The binder covers a patch of the target made from three kinds of surface. A helix offers E40, N43, V44 and L47; neighboring strands offer S74, V76, G79, L80, W82 and I107; and loops add G29, C32, Q34, V109, G111 and P114. The patch is therefore largely greasy, with a polar edge around E40, N43 and Q34. The target is the cystatin domain-containing protein from Acrobeloides nanus, and the binder is a nanobody. Everything below, from the shapes of the complexes to the ranking of the mutants, comes out of computation; none of it has been measured at the bench.

Target sequence: MNKRLYALFLFSVFCWYNIFVSGQCSLPGGICNQDPNSTEFQNVLKLALDEFNTKEQKNCDCLYETISVSNVSSQVVAGLLWRFEAVVAPNCDKGVQPQAYNFTVWIKVNGEAPEITWTPA

Starting binder sequence: QVKLEESGGGLVQAGRSLRLSCAASEHISSFFLMGWFRQAPGKERESVAVIATLGGRTSYADSVKGRFTISRDNAKKTLYLQMNSLKPEDTAVYYCAAIDLDNPTTTSWGQGTQVTVSS

Computed backbone of the complex, before any changes:
């Protein structure tokens, strides 16, 4: 019969099991949901917003601020890796529609500045 | 500025254990994470173990998994590294490091403590 199909089935089950196990919060390197109101995350959010405003702000007197934050998680890897979704809008231009972004903030242990990226949600 | 002071290094026979300590000038809640790093002569400094402040989660270099354990005592503002089953390859200067919540662009380092593992 199909040796290739049987092997692909076993490989898929093995990959799913490993992904599920490695994603649990209690495991090393696991992804953990985090309280958006924690002091730790609020400092992360400030870092992310400061970088976002540096790159995306068009008016120095008009800062982007969060309207909402959701799906906050962190992961201990080569440092501390945070992920979250934030809906942002500028604080002085009511005509600009709020926009959602997925943020990644990587706080490194090697003396380099945090690496901060975002993509439209 | 955070001050970190390592202790507990020394000369030890292969297969034996050591426990390193790192006293911090600030409460552990002041940091995103703390960690142990090491540097052997002629090599780059490498991560050994890290512990996140929130939730106490850890990560280890593959070369030390199962032998080394990072831990902390929040009341004593102290980070530990329990090093079991030591090998000559573990010989290095060991450094404590911390990343402050308020200044995460800069890693604070201790002065280092020498660990020498003889065969």
């Amino acid at each position: 019969m199909n040796k290739r199909l049987y092997a692909l089935f076993l490989f898929s089950v093995f990959c799913w099991y490993n992904i599920f196990v490695s994603g649990q919060c209690s495991l090393p390197g696991g992804i953990c949901n985090q309280d958006p109101n924690s002091t730790e995350f609020q400092n992360v959010l400030k870092l992310a917003l400061d970088e976002f405003n540096t790159k995306e702000q068009k008016n120095c007197d008009c800062l982007y601020e969060t309207i909402s934050v959701s799906n906050v998680s962190s992961q201990v890897v080569a440092g501390l890796l945070w992920r979250f979704e934030a809906v942002v809008a500028p604080n002085c231009d009511k005509g600009v529609q709020p926009q959602a972004y997925n943020f990644t903030v990587w706080i490194k242990v090697n003396g380099e500045a945090p690496e901060i990226t975002w993509t439209p949600a | 500025q955070v001050k970190l002071e390592e202790s507990g290094g020394g000369l030890v026979q292969a297969g034996r254990s050591l426990r390193l300590s790192c006293a911090a000038s600030e409460h552990i809640s002041s940091f995103f994470l703390m960690g142990w790093f090491r540097q052997a002569p002629g090599k780059e400094r490498e991560s050994v173990a890290v512990i996140a402040t929130l939730g106490g989660r850890t990560s280890y270099a593959d070369s030390v998994k199962g032998r080394f354990t990072i831990s902390r005592d929040n009341a004593k503002k102290t980070l530990y590294l329990q090093m079991n089953s030591l090998k000559p390859e573990d010989t290095a200067v060991y450094y404590c490091a911390a990343i402050d919540l308020d200044n995460p662009t800069t890693t604070s380092w201790g002065q280092g403590t020498q660990v020498t593992v003889s065969s």

Binder residues are numbered sequentially along the chain shown, not by an antibody numbering scheme. In the starting model, F32 and L33 in CDR1 cover the greasy strands, with F32 also reaching E40 and V44 on the helix. In CDR2, L54 touches Q34 and E40, while R57 hydrogen-bonds to S74. In CDR3, I99 meets I107 and V109, L101 meets E40 and N43, and P104 meets L47 and P114. Each mutant is compared with the parent sequence, meaning the best design up to that point.

## L101P in CDR3

The first mutant carries the substitution L101P, and it is disfavored by the calculation. In the parent sequence, L101 rests against the target's E40, and its backbone hydrogen-bonds to N43. The model cannot place P101 reliably, so neither contact can be counted on. A likely reason is that proline's rigid ring limits the shapes this loop can adopt. The starting design remains the parent.

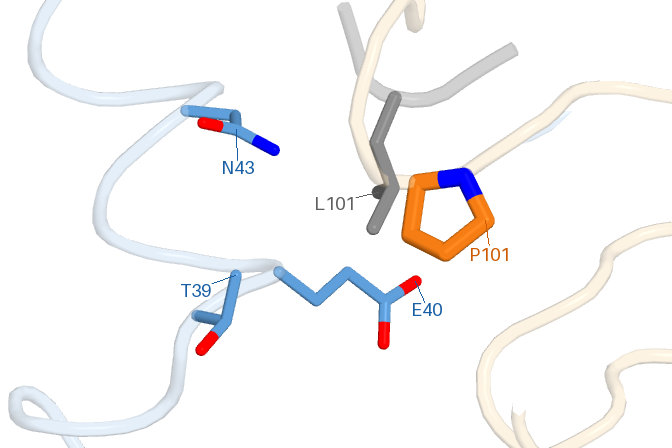
L101P in the binder, drawn with the target's T39, E40 and N43; the old side chain is gray, the new one orange and the target's residues blue. Each close-up shows one of several predicted models, with close polar atoms joined by dashes; a bond that most other predictions lack is treated as absent in the text.

## F32Y and I99Y in CDR1 and CDR3

This mutant combines F32Y with I99Y, and it comes out level with the parent in the prediction. Y32 keeps F32's contacts with E40, L80 and I107, loses V44, and gains hydrogen bonds to E40 and W82. Y99 still touches I107 but gives up V109. Nearby, L101 shifts from E40 to N43, and L54 loses Q34. Perhaps the new polar contacts roughly repay the lost greasy ones, though the pair cannot be separated. Neither substitution is carried forward.

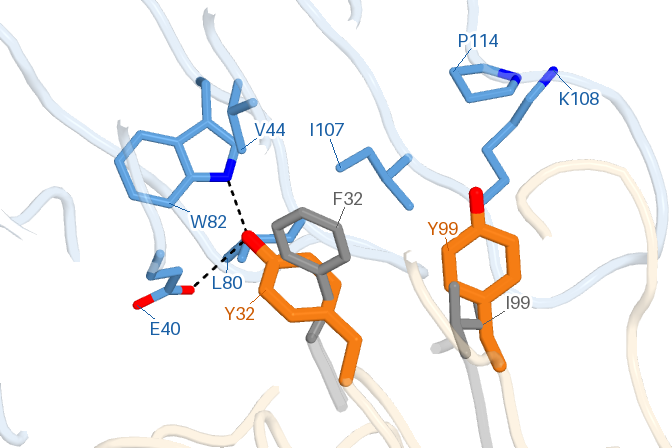
F32Y and I99Y in the binder, with the target's E40, V44, L80, W82, I107, K108 and P114.

## L54P and L101Y in CDR2 and CDR3

Here L54P is joined to L101Y, and the mutant comes out behind the parent sequence. Before the change, L54 lies against Q34 and E40, while L101 touches E40 and bonds to N43 through its backbone. Afterwards the model settles on no dependable position for either new side chain. Both substitutions alter size and shape considerably, which may be why the contacts are not kept, but the result cannot be assigned to one of them. The parent is unchanged.

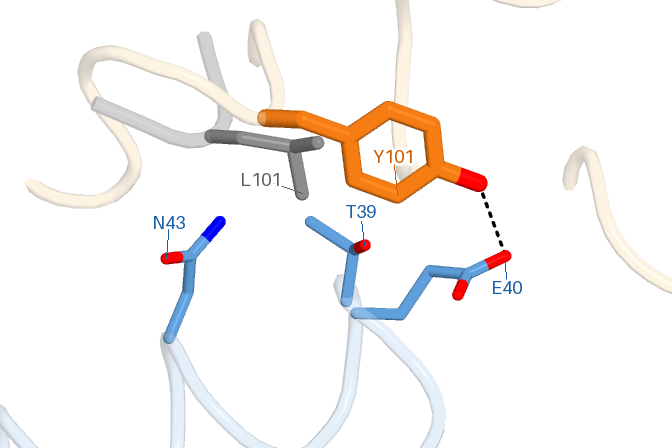
L101Y in the binder, with the target's T39, E40 and N43.

## L101S in CDR3

L101S is tested alone, and the calculation disfavors it. Serine is small and polar where leucine is larger and greasy. The contact with E40 and the backbone hydrogen bond to N43 are both missing from any reliable placement of S101. The inference is that serine is too short to replace the leucine's contact. L101 stays in the parent.

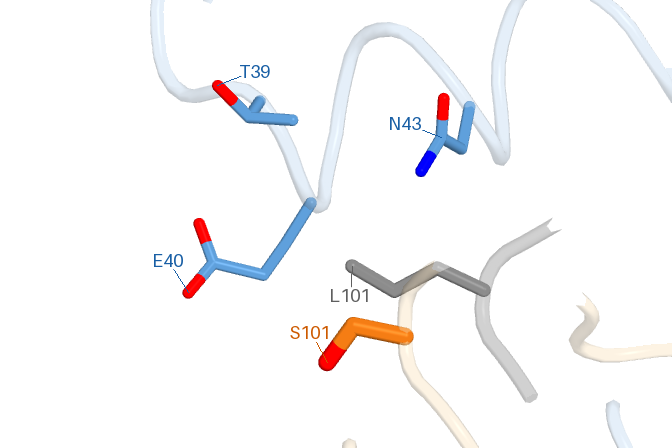
L101S in the binder, with the target's T39, E40 and N43.

## F32S in CDR1

F32S replaces a large aromatic side chain with a small polar one, and this mutant is favored by the calculation. That is surprising on contacts alone: F32 touches E40, V44, L80 and I107, whereas S32 keeps only E40. L54 also loses Q34 and E40. The gains lie in CDR3, where L101 reaches T39, P104 reaches N43, and the backbone of D102 hydrogen-bonds to N43. Relief from a bulky ring may let CDR3 settle closer to the helix, but the contacts do not prove it. S32 enters the parent sequence.

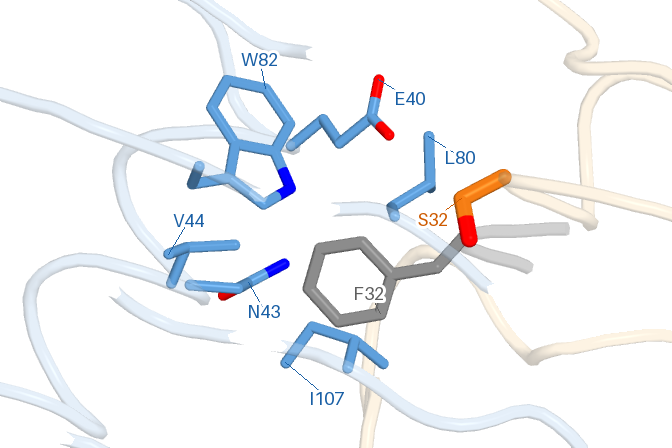
F32S in the binder, with the target's E40, N43, V44, L80, W82 and I107.

## G55D in CDR2

With G55D, a residue that has no side chain gains a negatively charged one, and the mutant comes out ahead in the prediction. G55 makes no lasting contact with the target. D55 approaches the target's Q34 only lightly, and L101 loses its touch on T39. A polar side chain is at least compatible with polar Q34, but so faint a contact does not really explain the improvement. D55 is carried forward.

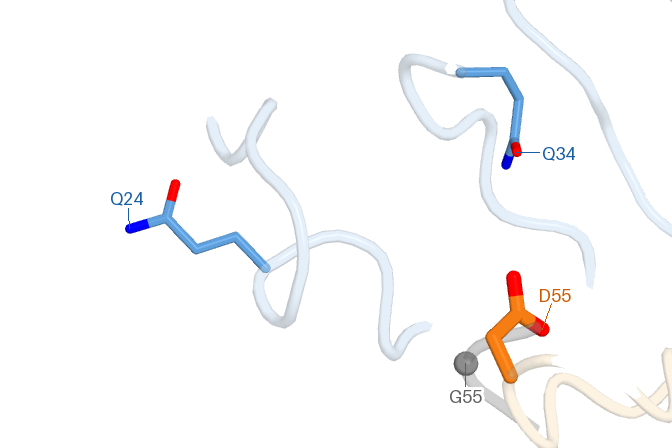
G55D in the binder, with the target's Q24 and Q34.

## L101N in CDR3

L101N swaps a greasy side chain for a polar one of similar size, and it falls behind the parent in the prediction. The backbone of N101 still hydrogen-bonds to N43, so that link survives. What disappears is the side chain's contact with E40, together with the backbone hydrogen bond from neighboring D102 to N43. This suggests that the backbone link alone is not enough and that the aliphatic side chain matters too. L101 is retained.

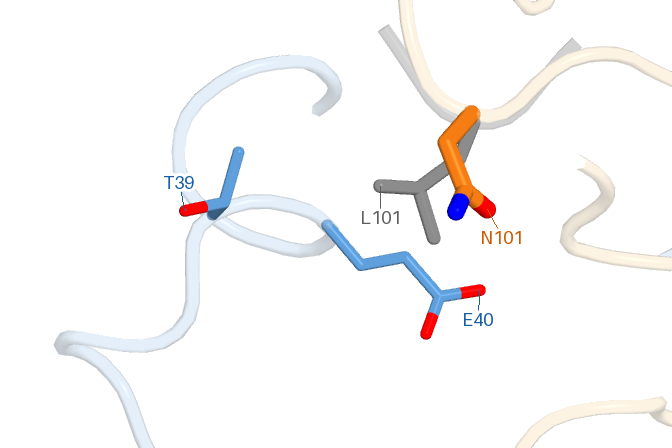
L101N in the binder, with the target's T39 and E40.

## L33V in CDR1

L33V trims a greasy side chain slightly, and the calculation favors it. In the current parent, L33 touches G79 and L80; V33 touches both and adds V109. Elsewhere, R57 gains a hydrogen bond to the backbone of G30 and L101 regains T39, while I99 loses I107 and D102 loses its backbone bond to N43. The plausible reading is that the smaller valine fits this greasy spot more neatly. V33 joins the parent sequence.

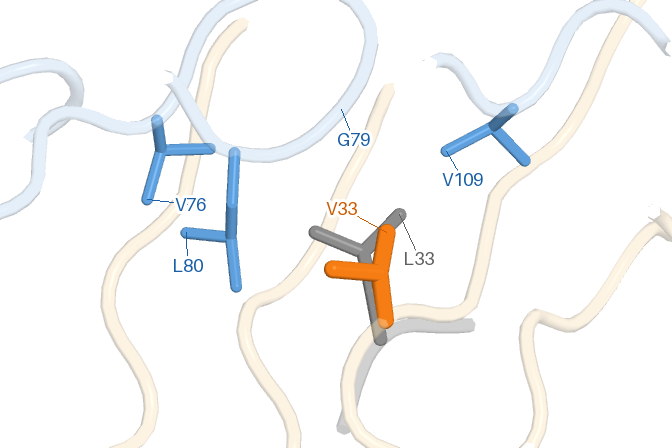
L33V in the binder, with the target's V76, G79, L80 and V109.

## S32L and A52V in CDR1 and CDR2

This mutant pairs S32L with A52V, and it is disfavored by the calculation. On paper both look helpful: L32 touches L80 as well as E40, and V52 sits firmly against V76, where A52 makes only light contact with V76 and L80. I99 also recovers I107, and the one listed loss is L101's contact with T39. The contacts do not account for the poorer ranking, and the pair leaves open which substitution is responsible. S32 and A52 stay.

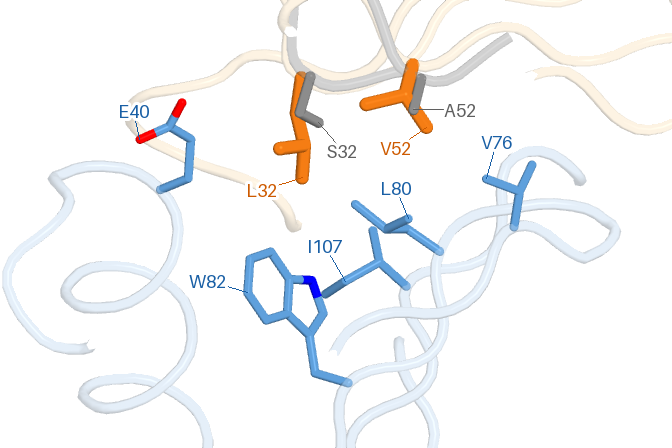
S32L and A52V in the binder, with the target's E40, V76, L80, W82 and I107.

## L54W in CDR2

L54W puts a large aromatic side chain where leucine touches only E40, and the mutant comes out behind. W54 itself gains plenty: a hydrogen bond to Q34 and contacts with Q34, L80 and W82, while keeping E40. The costs appear at its neighbors, as S32 lets go of E40 and R57 loses its hydrogen bond to the backbone of G30. Tryptophan's bulk may disturb residues around it. The parent keeps L54.

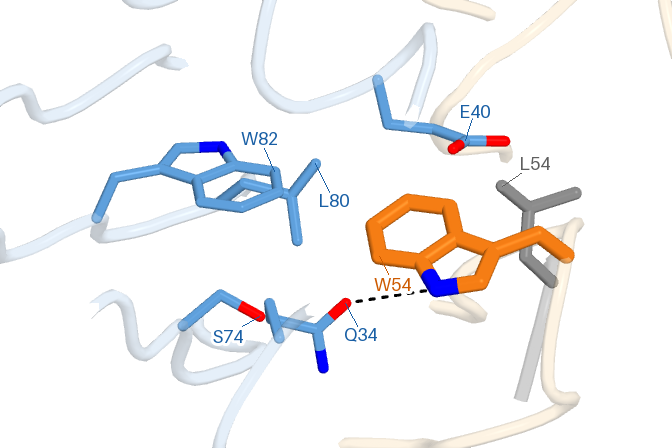
L54W in the binder, with the target's Q34, E40, S74, L80 and W82.

## S32L and P104L in CDR1 and CDR3

S32L returns, this time with P104L, and the pair is favored by the calculation. L32 exchanges S32's contact with E40 for L80 and I107. L104 keeps N43, L47 and I107 and adds V44. V50 gains V109, A52 gains L80, and I99 gains I107, although R57 loses the backbone of G30 and L101 loses T39. Two leucines facing a largely greasy surface make chemical sense, but the credit belongs to the pair, not to either alone. Both are carried forward.

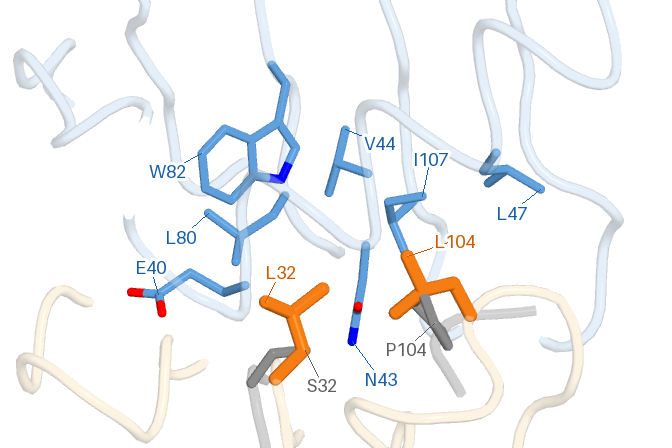
P104L and S32L in the binder, with the target's E40, N43, V44, L47, L80, W82 and I107.

## L104F in CDR3

L104F exchanges one greasy side chain for a bulkier aromatic one, and it ranks behind the parent sequence. F104 touches the same four residues as L104: N43, V44, L47 and I107. The difference lies around it, where V50 loses V109, I99 loses K108 and T105 loses P114. The ring may take up room that its neighbors need. L104 remains.

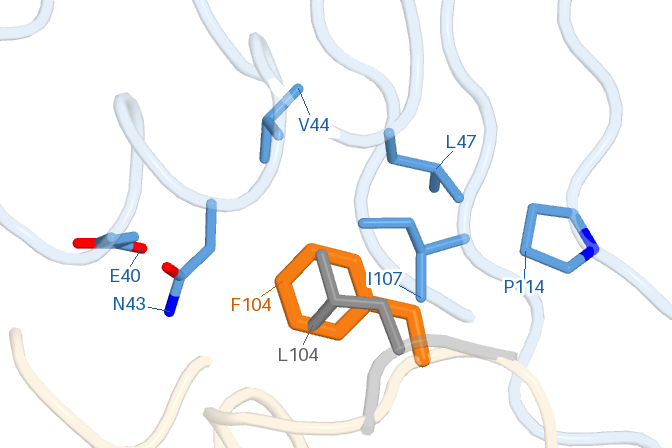
L104F in the binder, with the target's E40, N43, V44, L47, I107 and P114.

## L54W in the newer parent

L54W is tried again, now beside L32 and L104, and this time it comes out level in the prediction. W54 hydrogen-bonds to Q34 and touches E40, L80 and W82. L32 gains E40 and V33 gains L80, while A52 loses L80. The same substitution fares differently in a different setting, perhaps because its altered neighbors accommodate the bulk better. With no predicted advantage, it is not adopted.

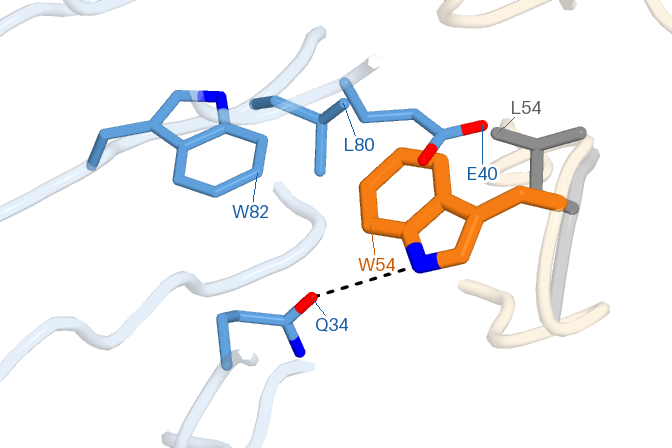
L54W in the binder, with the target's Q34, E40, L80 and W82.

## L101I in CDR3

L101I rearranges the side chain without changing its greasy character, and the prediction puts it on a par with the parent. I101 keeps both the contact with E40 and the backbone hydrogen bond to N43. L32 gains E40 and D102 gains a hydrogen bond to N43, while I99 loses K108. Similar size and polarity probably explain the similar result. The parent retains L101.

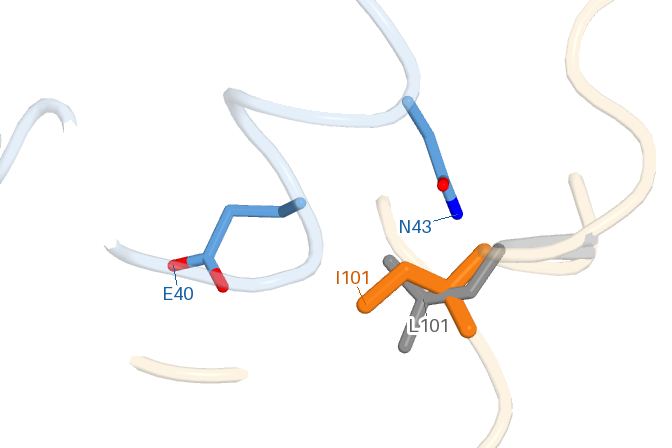
L101I in the binder, with the target's E40 and N43.

## T105Q in CDR3

T105Q lengthens a polar side chain at the edge of the interface, and the calculation sees no real difference. T105 touches only P114; Q105 keeps that contact and adds L47. A single added contact between a polar side chain and a greasy residue may be worth little. T105 stays in place.

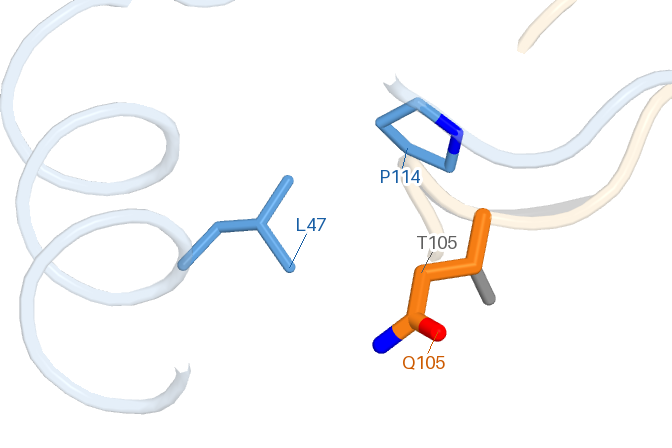
T105Q in the binder, with the target's L47 and P114.

## S59N and L104D in CDR2 and CDR3

S59N is combined with L104D, and the mutant is strongly disfavored by the calculation. N59 holds on to V76, including the hydrogen bond to its backbone, and adds G29. D104, by contrast, keeps no lasting contact with N43, V44, L47 or I107, and A52 and I99 lose L80 and K108. A negative charge suits a mostly greasy pocket poorly, so L104D is the likelier culprit, though the pair does not prove it. Neither is kept.

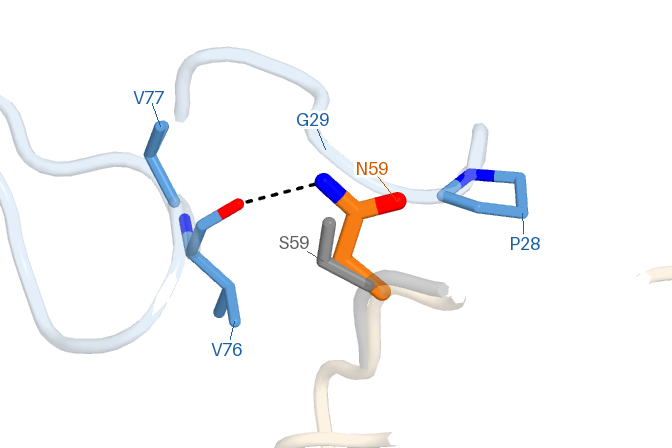
S59N in the binder, with the target's P28, G29, V76 and V77.

## V50L and T105R in CDR2 and CDR3

This mutant joins V50L to T105R, and it comes out behind the parent sequence. L50 keeps V76, A78 and V109 and adds G79. R105 keeps P114, adds L47 and forms a salt bridge with the target's E51, as opposite charges allow. Yet V33 loses G79, A52 loses L80 and I99 loses K108. The extra bulk may cost the neighbors more than the new contacts return; which substitution does so is unknown. V50 and T105 remain.

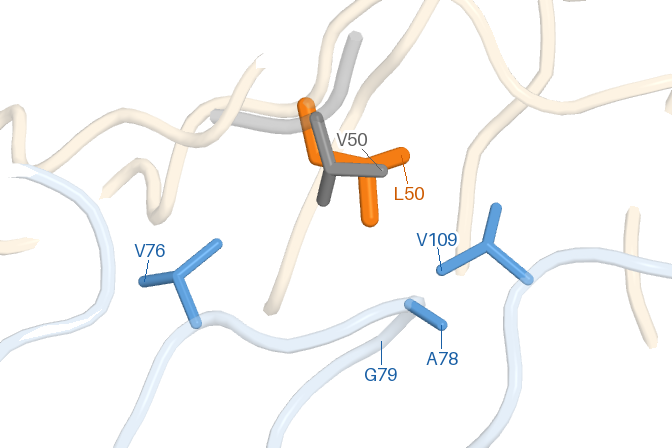
V50L in the binder, with the target's V76, A78, G79 and V109.

## L32I and L104A in CDR1 and CDR3

L32I comes with L104A, and the pair falls far behind in the prediction. I32 swaps I107 for E40 while keeping L80. A104 retains only I107, giving up N43, V44 and L47. F37 also loses N110, V50 loses V109 and I99 loses K108. Alanine is probably too small to fill the space leucine occupies, although L32I may contribute. The parent keeps both leucines.

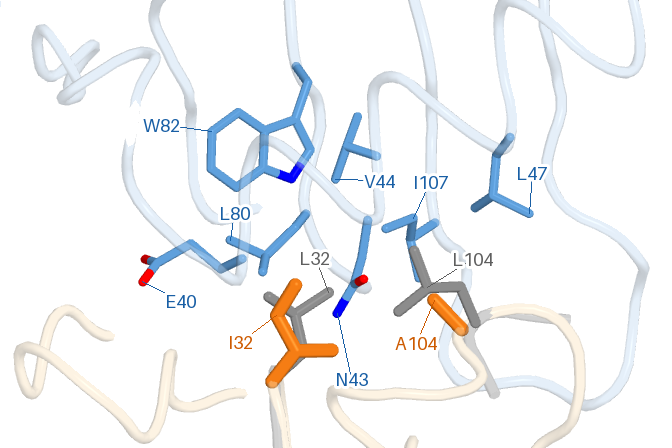
L32I and L104A in the binder, with the target's E40, N43, V44, L47, L80, W82 and I107.

## R57T and T107N in CDR2 and CDR3

R57T is paired with T107N, and the calculation disfavors the result. R57 hydrogen-bonds to S74, both side chain and backbone; T57 loses those bonds but still touches C32 and V76. N107 keeps its contacts with V109 and G111, while its hydrogen bond moves from the backbone of G111 to that of V109. L32 gains E40, and D55 gains a hydrogen bond to Q34. Losing the long, charged arginine is a reasonable explanation, but the pairing leaves doubt. Neither change is adopted.

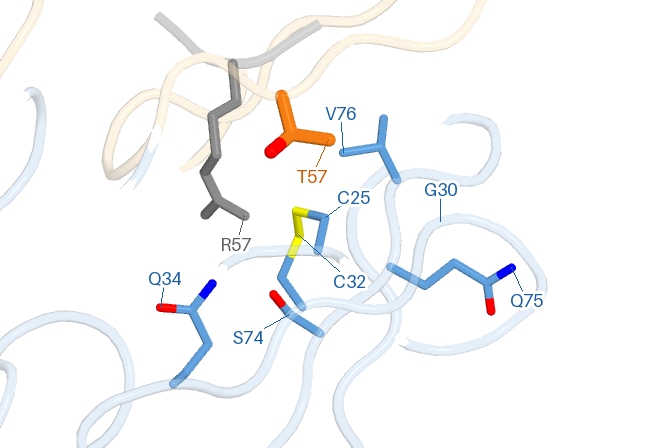
R57T in the binder, with the target's C25, G30, C32, Q34, S74, Q75 and V76.

## The resulting design

The best design overall is the parent that emerges from the S32L and P104L mutant. It differs from the starting binder by F32L, L33V, G55D and P104L, and the calculation ranks it far ahead of that start.

Final binder sequence: QVKLEESGGGLVQAGRSLRLSCAASEHISSFLVMGWFRQAPGKERESVAVIATLDGRTSYADSVKGRFTISRDNAKKTLYLQMNSLKPEDTAVYYCAAIDLDNLTTTSWGQGTQVTVSS

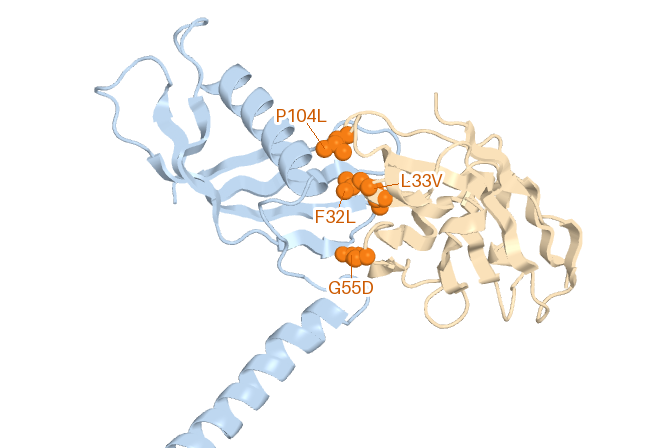
The whole final complex, with the target in pale blue, the binder in pale orange and the side chains that differ from the start shown as orange spheres.

## What this target wants from a binder

The predictions favor a greasy, medium-sized side chain at position 104, facing the target's N43, V44, L47 and I107. Leucine serves there; phenylalanine falls behind on its own, and aspartate and alanine appear in pairs that fall much further. At 101, leucine and isoleucine rank alike, while proline, serine and asparagine each fall behind alone. The backbone bond to N43 helps describe this position but does not secure it without an aliphatic side chain.

Valine is favored at 33, against G79 and V109. Position 32 is less settled: serine improves on phenylalanine, and leucine then succeeds only together with P104L, having failed beside A52V. At 55, aspartate is favored over glycine, for reasons the contacts leave unclear.

Arginine at 57 looks worth keeping for its hydrogen bonds to S74, though its replacement is tested only in a pair. At 54, leucine is a safe choice, since tryptophan is once behind and once level. Position 105 tolerates glutamine without benefit.

What to avoid, on these predictions, is a charge or a very small side chain facing the greasy pocket at 104, and a polar one at 101. Added contacts are also a poor guide by themselves: several mutants gain them and still rank lower, often while neighboring residues lose theirs.